Design review of a minibinder against the ATP synthase epsilon chain

A phenylalanine, the only one in the target sequence, sits among the strands that make up most of this site on the ATP synthase epsilon chain. The binder is a helical miniprotein of 75 residues. All structures and binding effects described here come from computation rather than experiment.

Target sequence: MAATSALTVSVVAADKEVWSGQASIVIAKTTEGEIGILPGHEPMLALLAQGEIEVRITPLDGPKVSVSADNGFLSVENNNVAIVAALAELVS

Starting binder: NKKFKKLKFLLKILAKKLKDADDDDDDAKEIFLKMLIKKIQEIIEAMEKNGNDNDTVINALMKIIQKGLKIIDKL

Backbone model:
């Protein structure tokens, strides 16, 4: 049995949890540029880029997920990825 | 909502850290804290307008504040 590293992802809007699950990568646009989060990523806290942005998630088991987010931030620690935004919804 | 009151309390701790950074003339902490506080307040305002005290959102915001406090302690 190989040790499998995965991200535990929560995407949360002010009114609801939009998506949660295990993922191999999360891609988001921050104020510093576009970033991809892989398992083992160093701890960070970033502001999502201004305006409506797309957060792209590749679940471990399932189709790719896109979330439209506005006015939010991204937190990474110990393979936990939290995306918290004022507005967010699944695109597909 | 008891968790919502705790969230607002933690936000006050961030505001005190911002005032301390301003008093200490620490521009890096000040810029970081101003941006973090502004984004959190915008989300709180959206929750209040919707009348929806979602515990999942509140927990996520509390975790973000705690991570932010850890980051500024290292700056």
């Amino acid at each position: 049995m190989a040790a499998t590293s995965a991200l535990t992802v929560s995407v949360v809007a002010a009114d609801k949890e939009v998506w949660s699950g295990q993922a191999s990568i999360v891609i988001a646009k921050t104020t510093e540029g576009e970033i991809g989060i892989l398992p083992g990523h160093e701890p960070m806290l970033a502001l999502l880029a201004q305006g409506e942005i797309e957060v792209r998630i590749t679940p471990l088991d399932g189709p790719k997920v896109s979330v439209s987010a506005d006015n939010g931030f991204l937190s990474v620690e110990n393979n936990n990825v939290a995306i918290v935004a004022a507005l967010a919804e699944l695109v597909s | 909502n008891k968790k919502f009151k705790k969230l607002k309390f933690l936000l006050k701790i961030l505001a005190k850290k911002l005032k301390d950074a301003d008093d200490d003339d620490d521009d890096a902490k000040e810029i970081f804290l101003k941006m973090l506080i502004k984004k959190i307040q915008e989300i709180i305002e959206a929750m209040e307008k919707n009348g929806n005290d979602n515990d999942t959102v509140i927990n996520a915001l509390m975790k973000i504040i705690q991570k932010g406090l850890k980051i500024i302690d290292k700056l």

Each variant is made from the best design so far, called the parent sequence, and compared with it. All changes are in the binder.

Variant 1. I43->L + A60->W alters helices 2 and 3 of the starting binder, which has no reliable placement on the target and so no contacts to assign. Introducing the pair is predicted to lower binding. The placement stays uncertain, leaving no structural explanation and no way to separate the two changes.

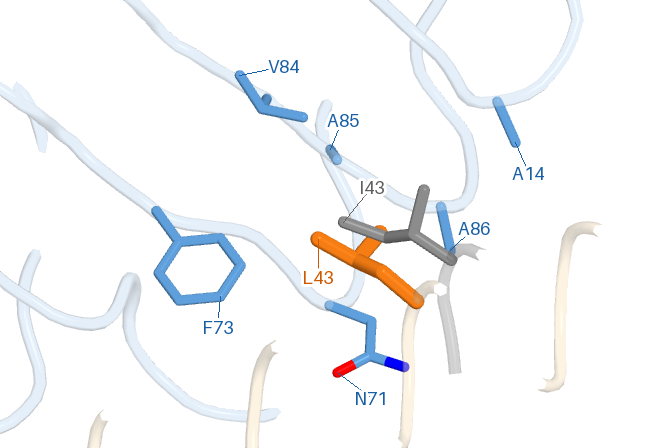
Binder change I43->L near target F73, V84, A85 and A86, with the old side chain gray, the new one orange and target residues blue. Throughout, dashed lines are the polar contacts of just the one model drawn; the text counts only contacts that most of the models share.

Variant 2. E42->Y + T56->I puts more hydrophobic side chains on helices 2 and 3, again at positions with no defined partners. Relative to the parent sequence, predicted binding is essentially unchanged. The binder still cannot be placed with confidence.

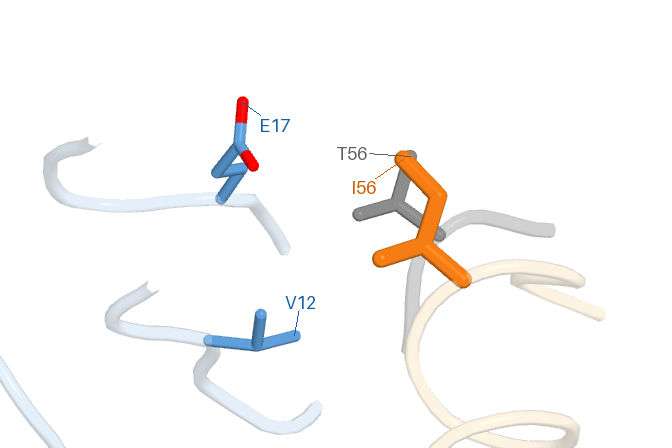
Binder change T56->I with target V12 and E17.

Variant 3. T56->K + V57->A changes neighbors on helix 3 whose contacts are likewise unresolved. With both in place, computed binding is far stronger than for the parent sequence, and both are carried forward. A defined complex appears, in which binder K56 lies against target E17 and forms a salt bridge with it, while binder A57 rests on target A14. The charge pair may fix the helix's position and the smaller alanine may let it approach the loop, but neither change is tested alone.

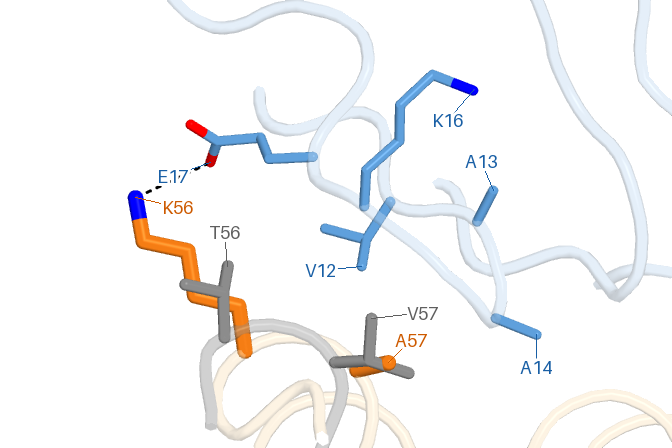
Binder changes T56->K + V57->A with target V12, A13, A14, K16 and E17.

Variant 4. K67->I replaces a helix 3 lysine that touches target L45, hydrogen bonds to S75 and the V76 backbone, and forms a salt bridge with E77. Introducing it is expected to leave binding intact, and the parent sequence stays. The isoleucine only grazes target L45, S75 and E77. Binder K70 takes over the salt bridge and binder N54 gains a hydrogen bond to the target A14 backbone, which may offset the loss.

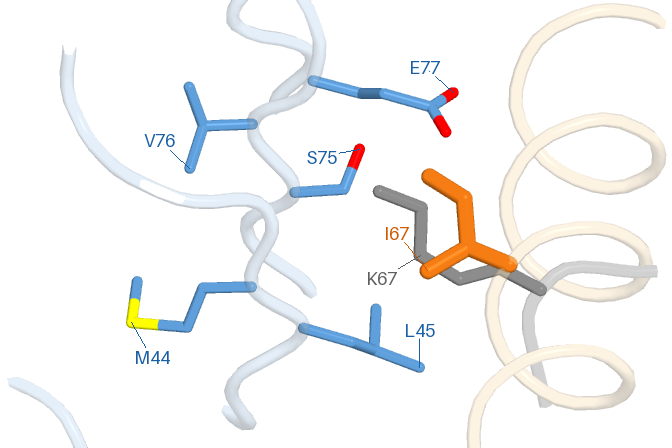
Binder change K67->I with target L45, S75, V76 and E77.

Variant 5. A46->M + K56->D enlarges a helix 2 alanine resting on target A86 and reverses the charge facing target E17. Relative to the parent sequence, predicted binding deteriorates sharply. The binder loses its defined placement. Repulsion between the aspartate and E17 is a plausible cause, though the methionine may contribute.

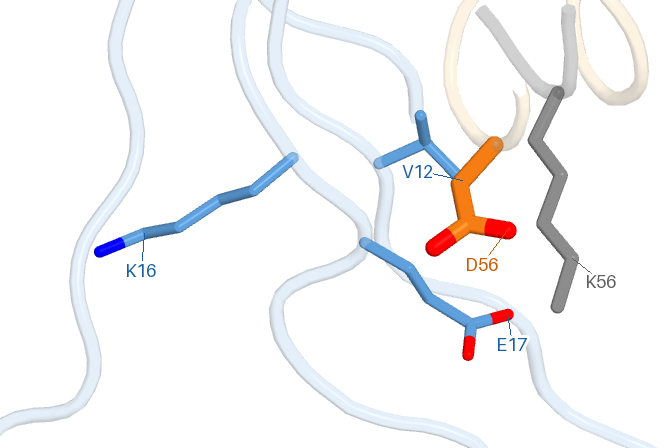
Binder change K56->D with target V12, K16 and E17.

Variant 6. I64->M alters a helix 3 residue seated on target L45, F73 and V84. With methionine in place, modelled binding is weaker than for the parent sequence. The new side chain keeps those partners and also reaches target S75 and A82, so touching more residues is no guarantee of a gain. The branched, less flexible isoleucine may simply fit this hydrophobic patch better.

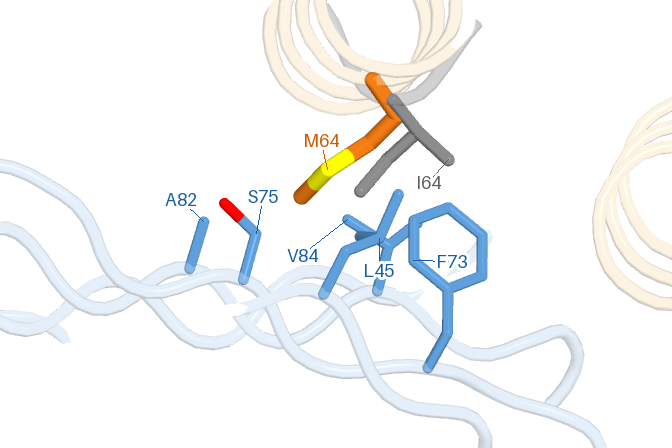
Binder change I64->M with target L45, F73, S75, A82 and V84.

Variant 7. I43->S + K56->H replaces the helix 2 isoleucine covering target F73, V84, A85 and A86, along with the lysine paired with target E17. Introducing the two is predicted to lower binding greatly. No reliable complex remains. Serine offers little nonpolar surface and histidine is mostly uncharged at neutral pH, so hydrophobic packing and the salt bridge probably suffer together.

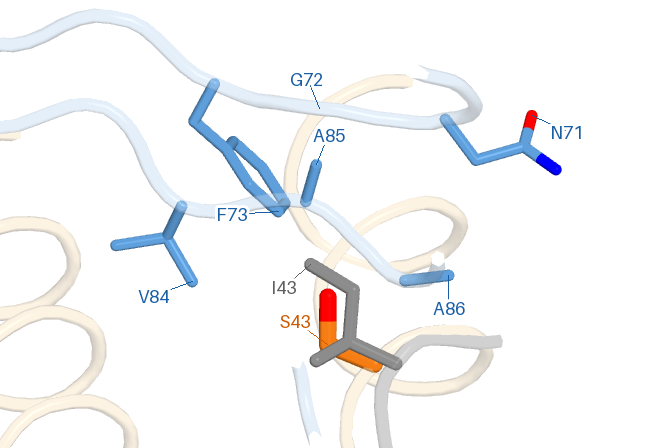
Binder change I43->S with target F73, V84, A85 and A86.

Variant 8. K67->N puts a short amide in place of the lysine that reaches target L45, S75, V76 and E77. Against the parent sequence, computed binding falls steeply. The asparagine hydrogen bonds to target S75 and the M44 backbone, and binder K70 again pairs with target E77. Unlike isoleucine, asparagine loses touch with L45 and may be costly to strip of water here, but the contacts do not fully explain so large a drop.

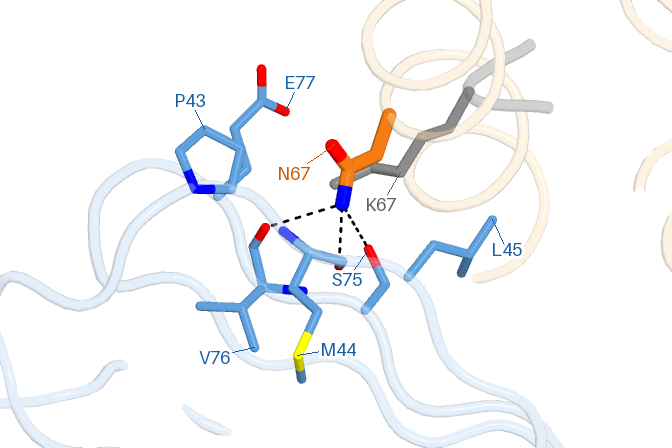
Binder change K67->N with target M44, L45, S75 and E77.

Variant 9. A46->M, now alone, lengthens the helix 2 side chain that meets target A86. With it in place, predicted binding is weaker than for the parent sequence. The methionine lies against target L87 instead, suggesting that the space over A86 suits a small residue. The loss is milder than in variant 5, which implies that K56->D adds a penalty there.

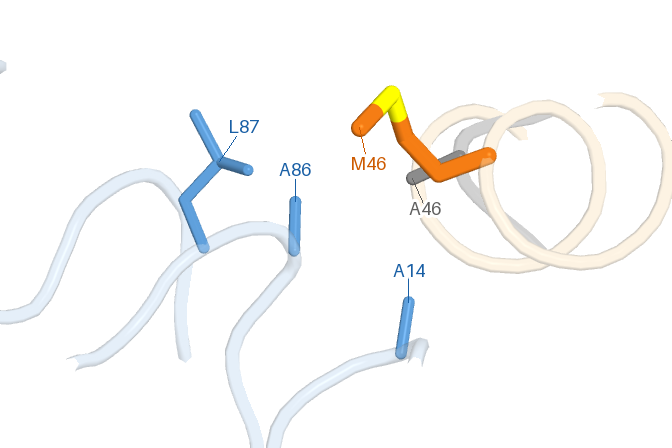
Binder change A46->M with target A14, A86 and L87.

Variant 10. K39->M + K56->R changes two lysines: K39 on helix 2 lies along target L47, N71 and F73 and hydrogen bonds to N71, while K56 pairs with target E17. Introducing both is expected to lower binding. Methionine keeps the packing and adds target G72 but loses the hydrogen bond, and arginine keeps the salt bridge without otherwise resting on E17. Either loss could be responsible.

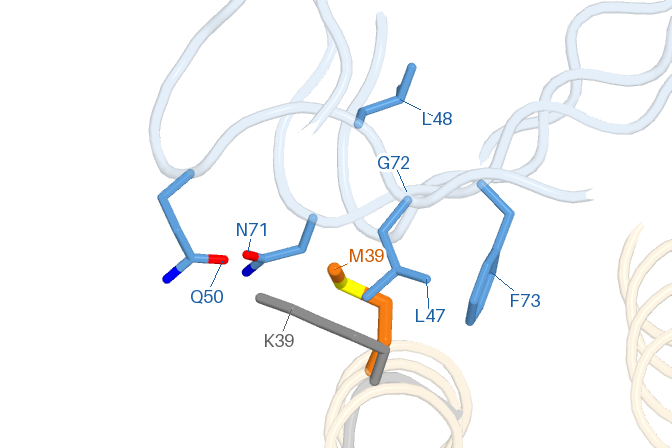
Binder change K39->M with target L47, N71, G72 and F73.

Variant 11. E42->H + I71->Y replaces a helix 2 glutamate hydrogen bonded to target N71 and a helix 3 isoleucine touching target L45. Relative to the parent sequence, modelled binding deteriorates greatly. Histidine still meets target N71 but without the hydrogen bond, and tyrosine finds no lasting partner on the target. A polar and a hydrophobic contact disappear together, and both may matter.

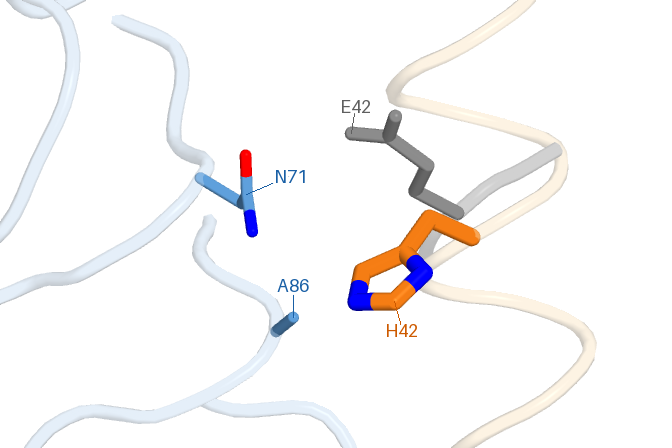
Binder change E42->H with target N71 and A86.

Variant 12. K39->T shortens the helix 2 residue that spans target L47, N71 and F73 and hydrogen bonds to N71. With threonine in place, predicted binding is stronger, and the change joins the parent sequence. T39 sits on target G72 and F73, while binder M35 reaches target T31 and binder N54 hydrogen bonds to the target D15 backbone. A compact side chain may let the helix settle over the glycine. The lysine's hydrogen bond appears dispensable, so its loss alone is an unlikely explanation for variant 10.

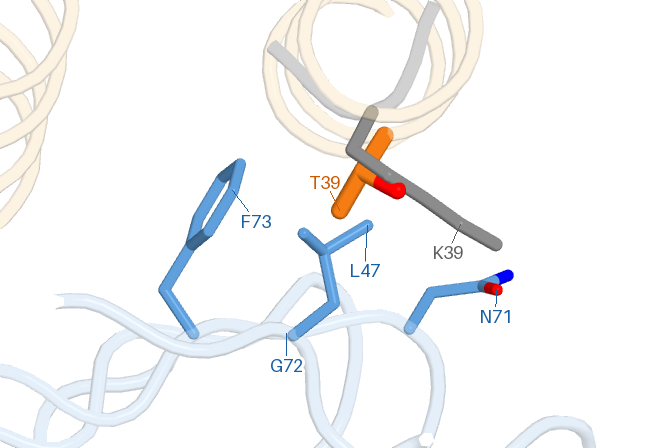
Binder change K39->T with target L47, N71, G72 and F73.

Variant 13. N54->E + A60->E alters the loop residue bonded to the target D15 backbone and a helix 3 alanine resting on target V84. Introducing the glutamates is predicted to lower binding. E54 touches target D15 and K16 and makes a backbone-to-backbone hydrogen bond with A14, while E60 lies on target A82 and V84. One new negative charge thus sits beside an aspartate and the other on nonpolar surface, and either could be unfavorable.

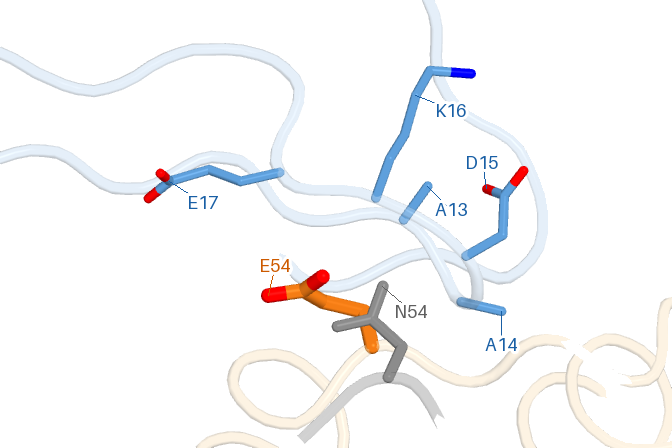
Binder change N54->E with target A14, D15 and K16.

Variant 14. I40->G + K67->S removes a helix 2 side chain touching target F73 and shortens the lysine engaging target M44, L45, S75, V76 and E77. Computed binding holds about level with the parent sequence, which is retained. Glycine only brushes F73, and serine L45. Binder M35 leaves target T31 and binder I71 leaves target L45, but binder F32 now meets target L45 and L47, and binder T39 also reaches L47. This repacking may compensate for the trimmed side chains.

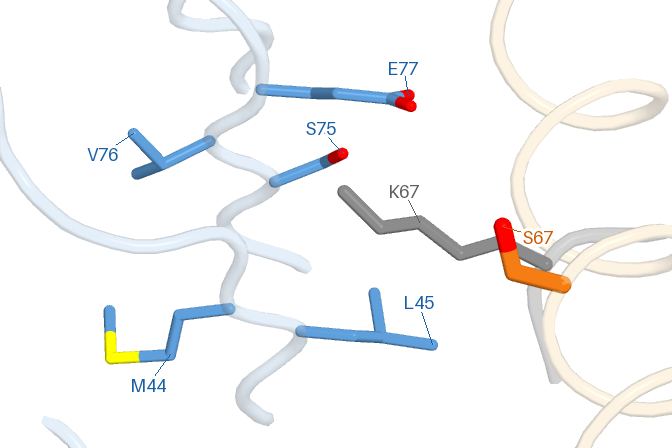
Binder change K67->S with target M44, L45, S75, V76 and E77.

Variant 15. M35->L + I43->F changes helix 2, where the methionine touches target T31 and L47 and the isoleucine covers target F73, V84, A85 and A86. With both in place, predicted binding is far weaker than for the parent sequence. Leucine keeps only L47, phenylalanine trades F73 for target A14, and binder N50 loses contact with target D15. The ring may be too bulky for the isoleucine's seat, although its effect is not isolated.

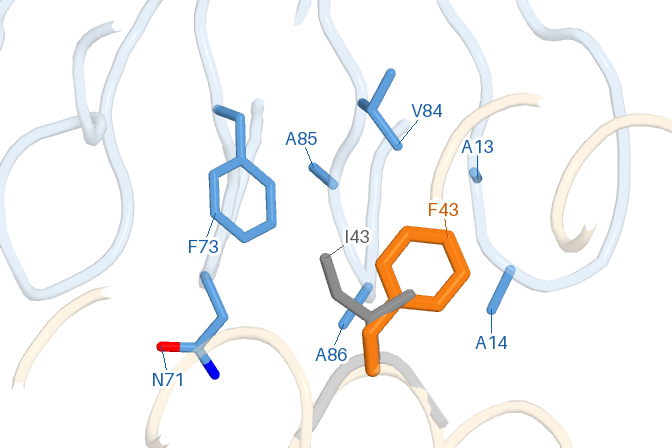
Binder change I43->F with target A14, F73, V84, A85 and A86.

Variant 16. N50->D + N54->Y replaces asparagines in helix 2 and the following loop that both touch target D15, with N54 also bonding to its backbone. Introducing the pair is expected to lower binding greatly. The binder can no longer be placed reliably. Repulsion between binder D50 and target D15, or crowding by the tyrosine, could account for this.

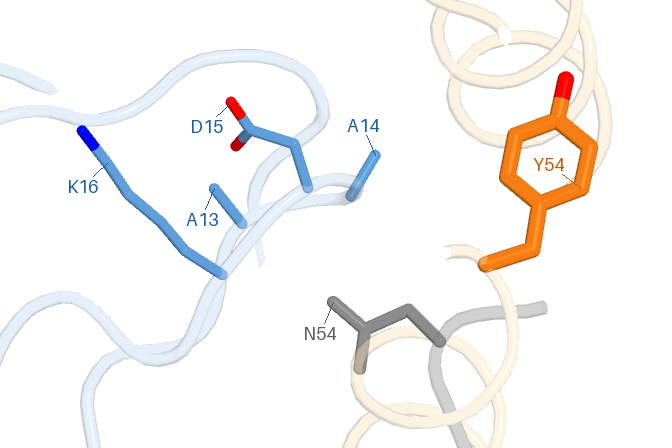
Binder change N54->Y with target A13, A14, D15 and K16.

Variant 17. D23->V + I40->V changes a loop aspartate with no persistent target contact and trims the helix 2 isoleucine on target F73. Relative to the parent sequence, predicted binding improves, and both changes are kept. V40 stays on F73, and V23 gains no steady partner. Binder F32 meets target L45 and L47, and binder T39 reaches L47. Meanwhile binder M35 leaves target T31, binder A57 leaves target A14, and binder N54 loses its hydrogen bond to target D15. The similar repacking in variant 14 suggests that a smaller residue at 40 lets helix 2 shift toward L47, but an indirect contribution from V23 cannot be excluded.

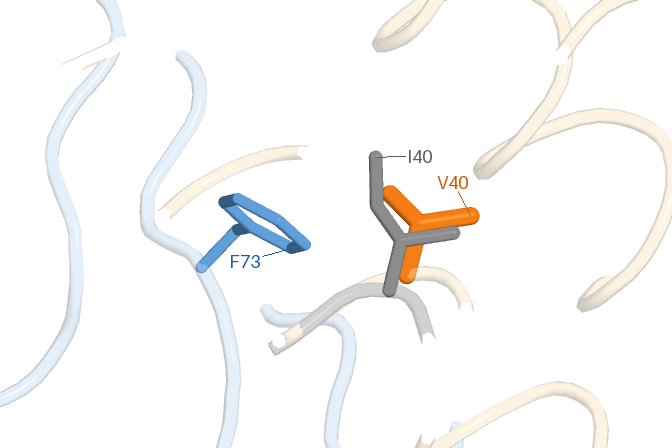
Binder change I40->V with target F73.

The best design overall is variant 17, carrying D23->V + K39->T + I40->V + T56->K + V57->A. It has a confidently modelled interface and is predicted to bind far better than the starting binder.

Final binder: NKKFKKLKFLLKILAKKLKDADVDDDDAKEIFLKMLIKTVQEIIEAMEKNGNDNDKAINALMKIIQKGLKIIDKL

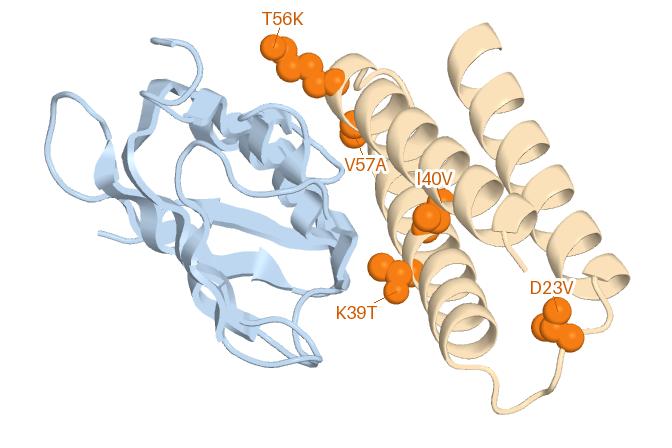
The final complex, with the target pale blue, the binder pale orange and side chains that differ from the start as orange spheres.

The predictions favor a binder that covers the target's hydrophobic strand face, around F73, with two helices bearing mostly modest side chains. Binder L36, T39, V40, I43 and I64 surround target F73, while binder F32 and M35 cover target L47 and binder A60 and L61 cover target V84. Single changes support threonine over lysine at 39, and alanine at 46 and isoleucine at 64 over methionine. The preferences for isoleucine at 43, valine at 40 and alanine at 57 and 60 rest on paired changes.

At the rim, the predictions favor lysine at 56 opposite target E17, glutamate at 42 to hydrogen bond with target N71, and neutral asparagines at 50 and 54 beside target A13 to D15, all inferred from paired changes. Binder K67 pairs with target E77, but that position tolerates isoleucine, and serine alongside I40->G. The changes to avoid, on these predictions, are asparagine at 67, acidic residues facing target D15 or E17, extra bulk at 43, 46 or 60, and a small polar residue at 43.